# Nanobody substitutions against a DUF1818 protein

The nanobody covered a helix and a neighbouring strand on the DUF1818 domain-containing protein from Synechococcales. The helix presented aliphatic side chains among glutamines, while the strand offered an exposed backbone edge and a mix of hydrophobic and acidic groups. Every structure and binding effect described here was computed rather than measured.

Target sequence: MIQQEGPGWRLARDLRRNGFPFLIGGEFWAVELTEMEAKGLHALLIGLDQQHKLIRDQLMEEESITLELDQQEWWGCLEGTRDRWGLQVVLQGNGMQRRGLEGSWPPPAAQAFLAALRTVWD

Starting nanobody: EVQLVESGGGLVRAGGSLRLSCAASLRNSTFSIYAVGWFRQDPGKEREFVAAISWDGSAISYPDSVKGRFTISKDNARNAVYLQMNNLKPEDTAVYYCAVLLKREDSSLIRSYWGQGTQVTVSS

Predicted complex (target, then binder):
Amino acid sequence: MIQQEGPGWRLARDLRRNGFPFLIGGEFWAVELTEMEAKGLHALLIGLDQQHKLIRDQLMEEESITLELDQQEWWGCLEGTRDRWGLQVVLQGNGMQRRGLEGSWPPPAAQAFLAALRTVWD
Amino acid sequence: EVQLVESGGGLVRAGGSLRLSCAASLRNSTFSIYAVGWFRQDPGKEREFVAAISWDGSAISYPDSVKGRFTISKDNARNAVYLQMNNLKPEDTAVYYCAVLLKREDSSLIRSYWGQGTQVTVSS
């Protein structure tokens, strides 16, 4: 079992949990994810970080940008400046059995959560 | 519509050089281009940032792992982006992808478009 948290974010992985081994959350919200949903979220957030790296060094210090990405059943958005940004994510329902959900992390919780997510499969 | 095709990969001995090219097709739409760049990926790992250049050429960035060895450039007349890779090491072995970051005129949000990748292999 892995459990990590900080101001405005939390992440847990417990393989003993039936079907939903992941918990993600912010300050006042939490949702459970399947392994595949968590892998999709990881890919989504890495992709948003990569988009930010492509443009980061040309932004003026106060300049804000809004980036989006679709990854499998996820949509995500990164908004902020060179060094401070937040994240918003949506798991899109498929009109069958998959539920939709939405989450967000303000800066600096967004960056801390992504850092934790990168290591949760250690 | 946005299409990117990488080329120039191959097998090279350590210490050697390669020049990657990325041909871009940006037709039938209006958009603002913000940046172009290169990433690389080993199987089973996340893509690693390699280089970026702003569309006007004024900002260029590299991670420490390639700084001083790799040079990104672009040729707007040819719709091309290049990555000159010198003093190659076995750890540079990866599939290399080019990417463009742009906003379509009918969207408020910016997103990336990626090529299919070209393999670079550096032998000892």

Numbering runs sequentially along each chain, with no antibody scheme, and residues belong to the nanobody unless assigned to the target. Each candidate was compared with the parent sequence, the best design up to that point.

## 1. Tyr34 to Leu, Ile110 to Phe

Tyr34 to Leu in CDR1 and Ile110 to Phe in CDR3 left predicted binding about the same, and neither was kept. Leu34 still lay against target Ile55 but lacked the backbone hydrogen bond to target Gln58. Phe110 preserved the backbone pairing with target Thr66 and Glu68 and the contact with target Ile65, though not Leu67. These hydrophobic replacements appeared tolerable together.

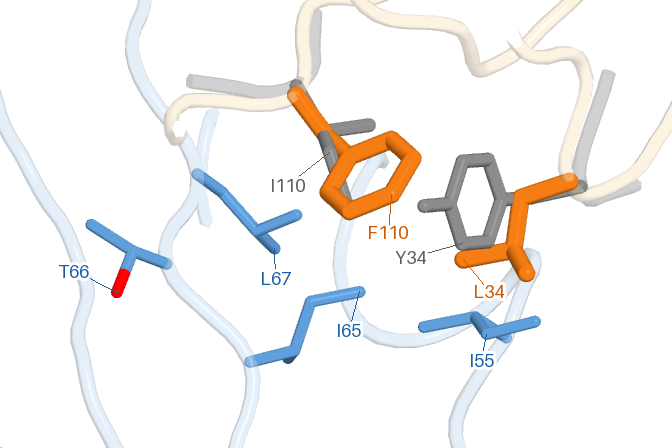
Tyr34 to Leu and Ile110 to Phe, with old side chains gray, new ones orange, and target Ile55, Ile65, Thr66 and Leu67 blue. In every panel, a dashed line is a polar contact in that particular model; the description keeps to bonds found in a majority of the models.

## 2. Tyr34 to Asn, Val36 to Ala

Computed binding went down with Tyr34 to Asn and Val36 to Ala, both in CDR1. Asn34 only grazed target Ile55 and Gln58, which tyrosine had engaged, and position 36 remained marginal to target Leu54. Ser112 also lost its backbone hydrogen bond to target Gln51. Neither substitution could be blamed alone.

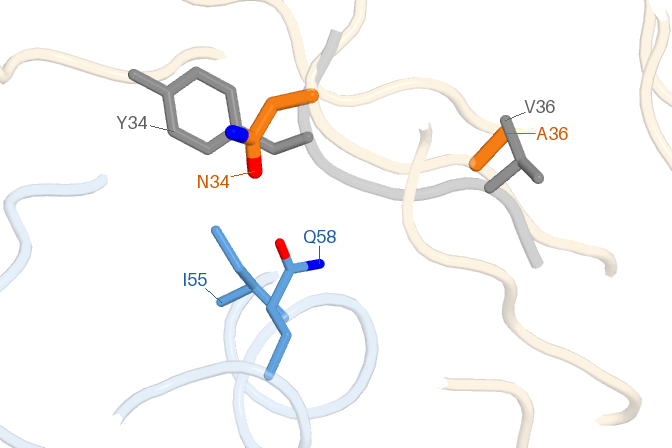
Tyr34 to Asn and Val36 to Ala near target Ile55 and Gln58.

## 3. Arg111 to Pro

Arg111 to Pro in CDR3 brought a large predicted loss. Arginine had formed salt bridges with target Glu68 and Asp70, and the candidate could not be placed reliably. Proline removed the charge and may also have distorted the backbone beside the target strand.

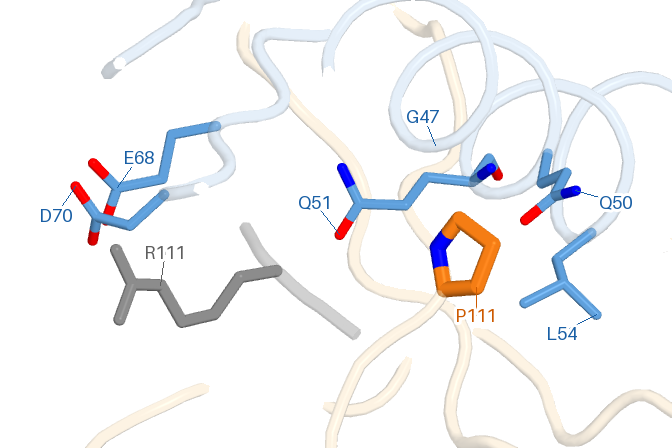
Arg111 to Pro, laid onto the parent's pose, with target Gln51, Glu68 and Asp70.

## 4. Ser112 to Phe

With Ser112 to Phe in CDR3, the modelled interaction got much weaker. Serine had hydrogen-bonded to target Gln51 through both backbone and side chain. No dependable complex emerged, possibly because the ring had too little room.

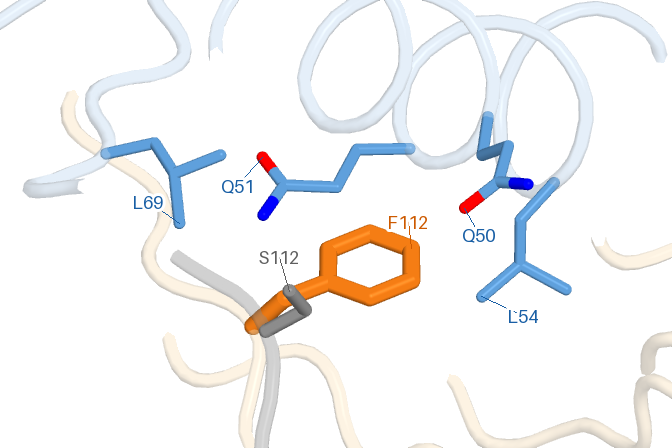
Ser112 to Phe among target Gln50, Gln51, Leu54 and Leu69.

## 5. Ala52 to Val, Ile110 to His

The candidate carrying Ala52 to Val in CDR2 and Ile110 to His was expected to be a far weaker binder. Alanine had rested on target Leu54, and isoleucine on target Ile65 and Leu67. The new arrangement was uncertain, so added bulk at 52 and added polarity at 110 both remained possible causes.

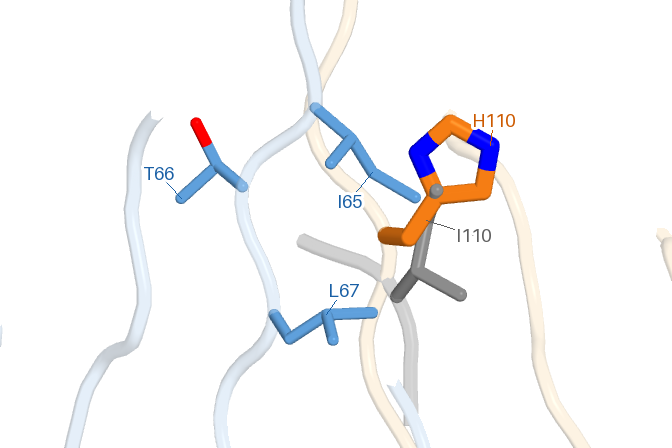
Ile110 to His beside target Ile65, Thr66 and Leu67.

## 6. Leu101 to Phe

Predicted binding was much weaker after Leu101 to Phe in CDR3. Leucine had fitted against Gln51, Leu54 and Ile55 on the target helix. The candidate had no convincing placement, suggesting that a larger, flat side chain suited this spot poorly despite being hydrophobic.

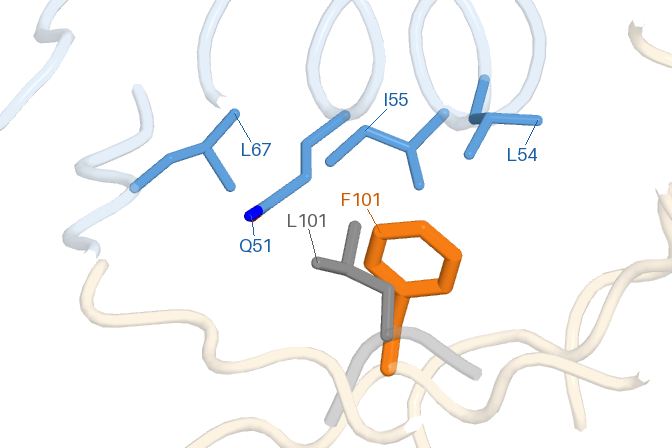
Leu101 to Phe with target Gln51, Leu54, Ile55 and Leu67.

## 7. Ala35 to Asn, Ile110 to Gly

Ala35 to Asn in CDR1, paired with Ile110 to Gly, sent computed binding sharply down. Ala35 had only brushed target Leu54 and Gln58, whereas Ile110 had covered target Ile65 and Leu67. Losing that cover was a plausible cause, but the substitutions came together and the new contacts could not be trusted.

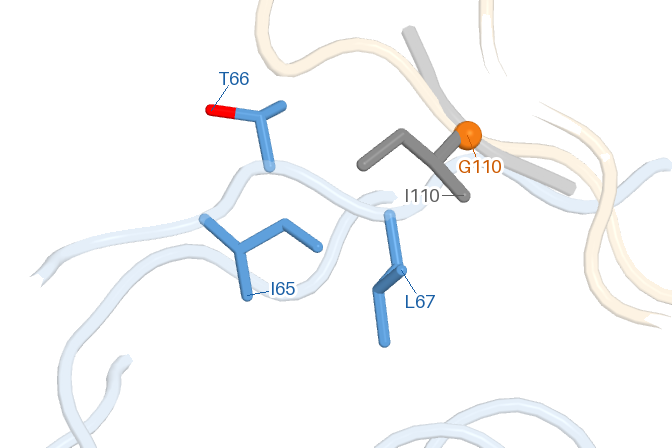
Ile110 to Gly next to target Ile65, Thr66 and Leu67.

## 8. Leu109 to Arg, Ser112 to Gly

Leu109 to Arg and Ser112 to Gly, both in CDR3, gave a predicted gain and entered the parent sequence. Arg109 kept leucine's contacts with target Thr66 and Glu68 and added a salt bridge to the latter. Gly112 traded serine's bonds to target Gln51 for a backbone-to-backbone hydrogen bond with target Glu68. Glycine may have let the loop pair more fully with the strand, although its share was not isolated.

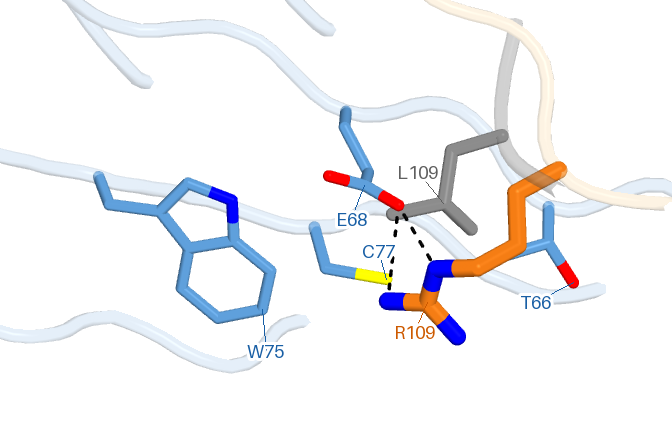
Leu109 to Arg with target Thr66, Glu68, Trp75 and Cys77.

## 9. Gly37 to Lys, Ser54 to Gly

With Gly37 to Lys in CDR1 and Ser54 to Gly in CDR2, predicted binding was weaker. Gly37 had hardly reached the helix, but lysine made a salt bridge with target Asp57, bonded to the backbone of target Leu54 and lay along target Ile55 and Gln58. Position 54 stayed peripheral. The nanobody also sat differently, so the new contacts may have come at the expense of the overall fit.

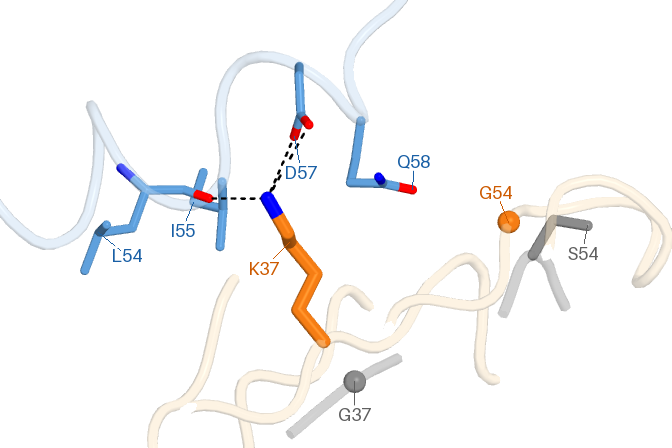
Gly37 to Lys and Ser54 to Gly near target Leu54, Ile55, Asp57 and Gln58, with the parent laid onto the new pose.

## 10. Gly112 to His

Gly112 to His made the modelled interaction far weaker. Glycine had paired with the backbone of target Glu68, and no reliable binding geometry was found for histidine. As with phenylalanine, crowding seemed likely.

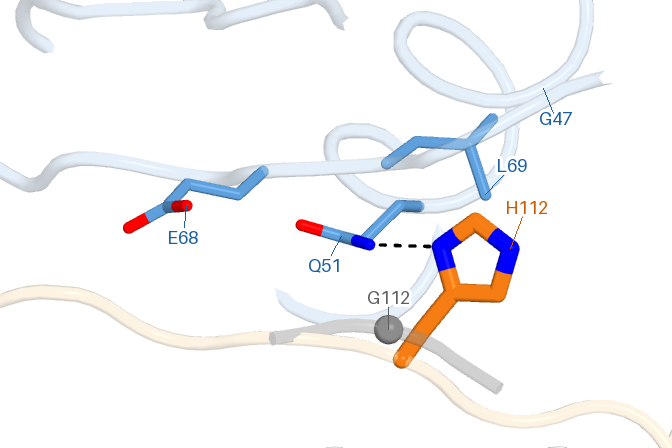
Gly112 to His among target Gly47, Gln51, Glu68 and Leu69.

## 11. Tyr34 to Asn, Ser108 to Asn

After Tyr34 to Asn and, in CDR3, Ser108 to Asn, computed binding went up, and both were carried forward. Ser108 had scarcely met target Thr66. Asn108 paired with that residue backbone to backbone, hydrogen-bonded to the backbone of target Ser64 and rested against target Ser64 and Ile65. Asn34 again gave up the packing on target Ile55, while Ala99, Tyr113 and Trp114 gained helix contacts. The longer strand pairing seemed the likelier explanation, but Asn108 was never tested alone.

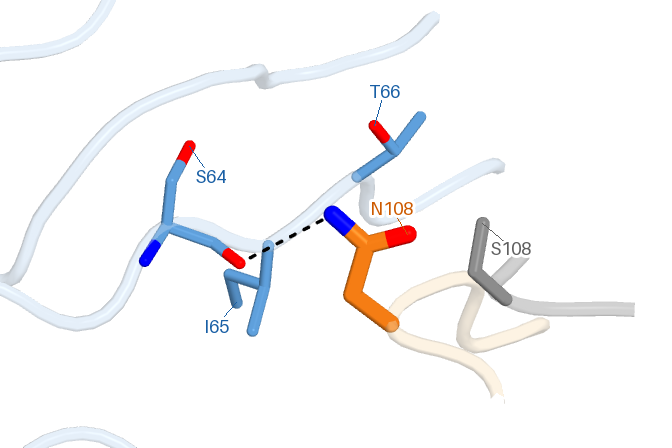
Ser108 to Asn alongside target Ser64, Ile65 and Thr66.

## 12. Ala35 to Tyr

Ala35 to Tyr made no appreciable difference to predicted binding and was not retained. The ring settled against target Leu54, Ile55 and Gln58, which alanine had only skimmed. The contacts did not explain why the extra packing brought no benefit.

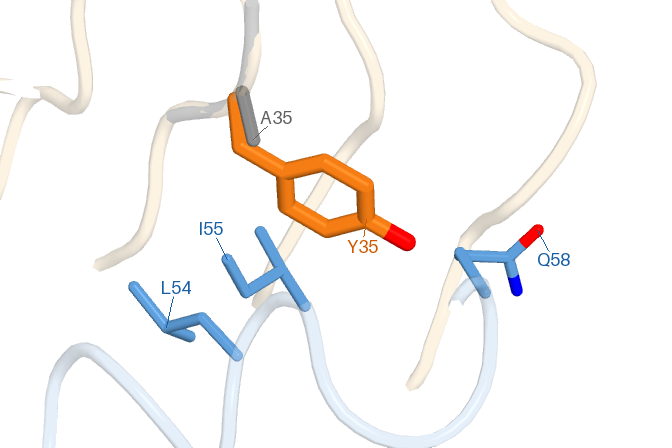
Ala35 to Tyr with target Leu54, Ile55 and Gln58.

## 13. Gly112 to Leu

Gly112 to Leu was expected to give a much weaker binder. The parent's backbone bond to target Glu68 gave way to a complex too uncertain to interpret. An aliphatic group had fared like the rings, pointing to size as the problem.

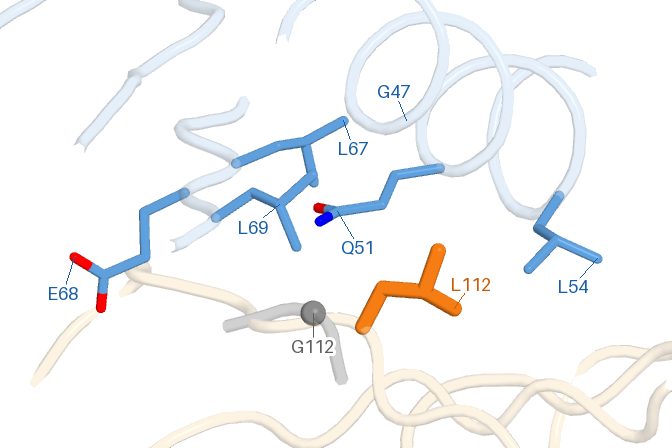
Gly112 to Leu near target Gln51, Leu54, Leu67 and Glu68.

## 14. Asn108 to Tyr, Gly112 to Met

Combining Asn108 to Tyr with Gly112 to Met produced a large predicted loss. Tyr108 kept none of asparagine's hold on target Ser64, Ile65 and Thr66. Met112 reached target Gln50, Gln51 and Leu54 but lost the backbone bond to target Glu68, and Ile110 lost its bond to target Thr66. New helix contacts apparently could not make up for the frayed strand pairing.

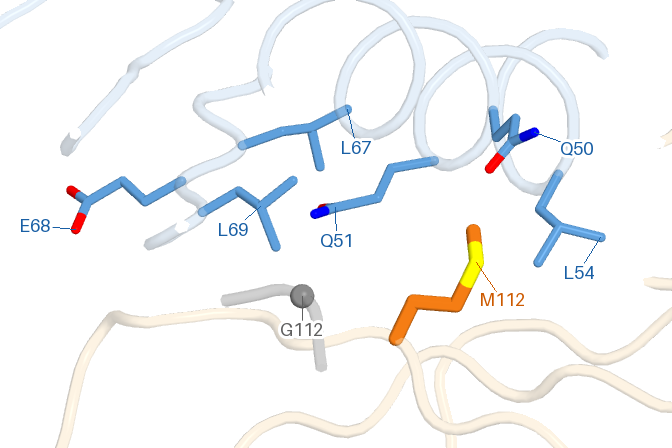
Gly112 to Met with target Gln50, Gln51, Leu54 and Glu68.

## 15. Ile110 to Arg

Ile110 to Arg drove computed binding steeply down. The backbone bonds to target Thr66 and Glu68 survived, as did contact with target Leu67, but the packing on target Ile65 disappeared. This single substitution suggested that the position needed a hydrophobic side chain as well as its backbone pairing.

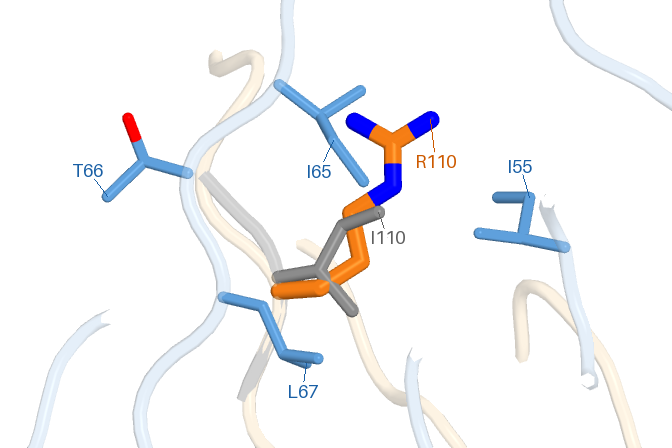
Ile110 to Arg beside target Ile55, Ile65, Thr66 and Leu67.

## 16. Arg109 to Ile

With Arg109 to Ile, the modelled interaction got stronger, and this candidate became the parent sequence. The salt bridge to target Glu68 was gone, and isoleucine made only glancing contact with target Thr66 and Glu68, so the contacts did not account for the result. One possibility was that beta-branched isoleucine favored the extended backbone needed for strand pairing.

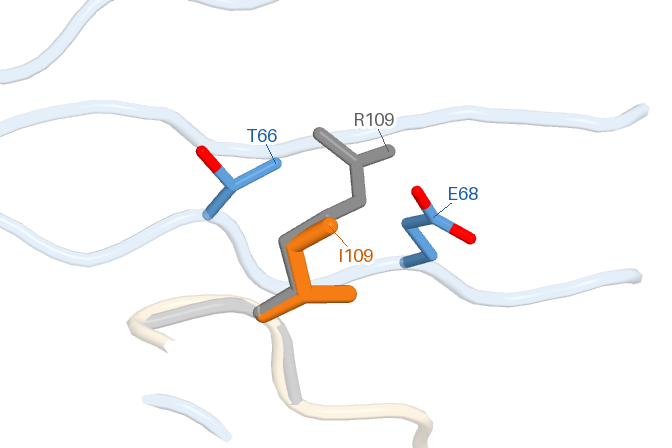
Arg109 to Ile opposite target Thr66 and Glu68.

## 17. Leu101 to Gln, Tyr113 to Thr

Leu101 to Gln and Tyr113 to Thr, both in CDR3, weakened predicted binding. Gln101 hydrogen-bonded to target Gln51 and still met target Leu54, but lost leucine's packing on target Gln51 and Ile55. Thr113 retained the backbone bond to target Gln51. Poorer hydrophobic cover at 101 was a reasonable explanation, though a cost from threonine could not be excluded.

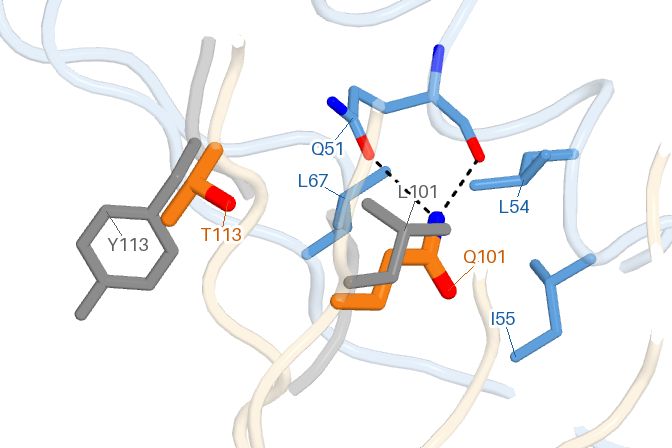
Leu101 to Gln and Tyr113 to Thr with target Gln51, Leu54, Ile55 and Leu67.

## The final design and what the target favors

Candidate 16 was the best overall, differing from the start by Tyr34 to Asn, Ser108 to Asn, Leu109 to Ile and Ser112 to Gly. It was expected to be a far stronger binder than the starting nanobody, and its interface was modelled with confidence.

Final nanobody: EVQLVESGGGLVRAGGSLRLSCAASLRNSTFSINAVGWFRQDPGKEREFVAAISWDGSAISYPDSVKGRFTISKDNARNAVYLQMNNLKPEDTAVYYCAVLLKREDSNIIRGYWGQGTQVTVSS

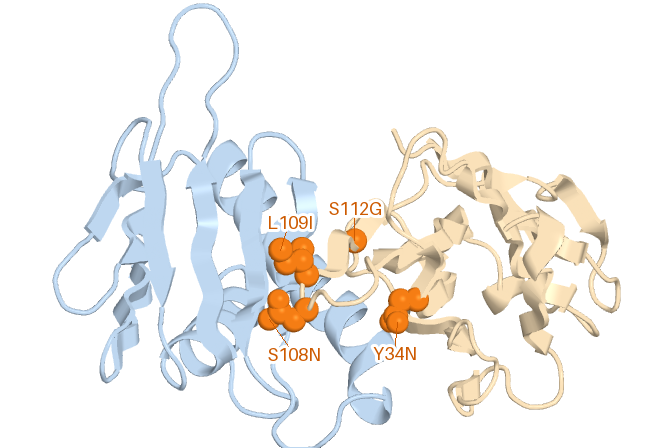
The final complex, with the target pale blue, the nanobody pale orange and side chains that differ from the start as orange spheres.

The predictions favored a CDR3 whose backbone paired with target Thr66 and Glu68 through positions 108, 110 and 112. The preferred combination was asparagine at 108, a hydrophobic side chain at 110 over target Ile65 and Leu67, arginine at 111 for a salt bridge to target Glu68, and glycine at 112. At 109, isoleucine was preferred to arginine.

On the helix, the predictions favored leucine at 101 against target Gln51, Leu54 and Ile55. Framework residues, never varied, supplied further contacts: Phe39 and Phe49 on target Leu54, Trp114 on target Gly47, Gln51 and Leu69, and Glu46 in a salt bridge with target Arg118.

The modelling argued against bulk at 112, proline at 111, arginine at 110 and phenylalanine at 101. Extra helix contacts from CDR1 brought no predicted gain in the candidates tried.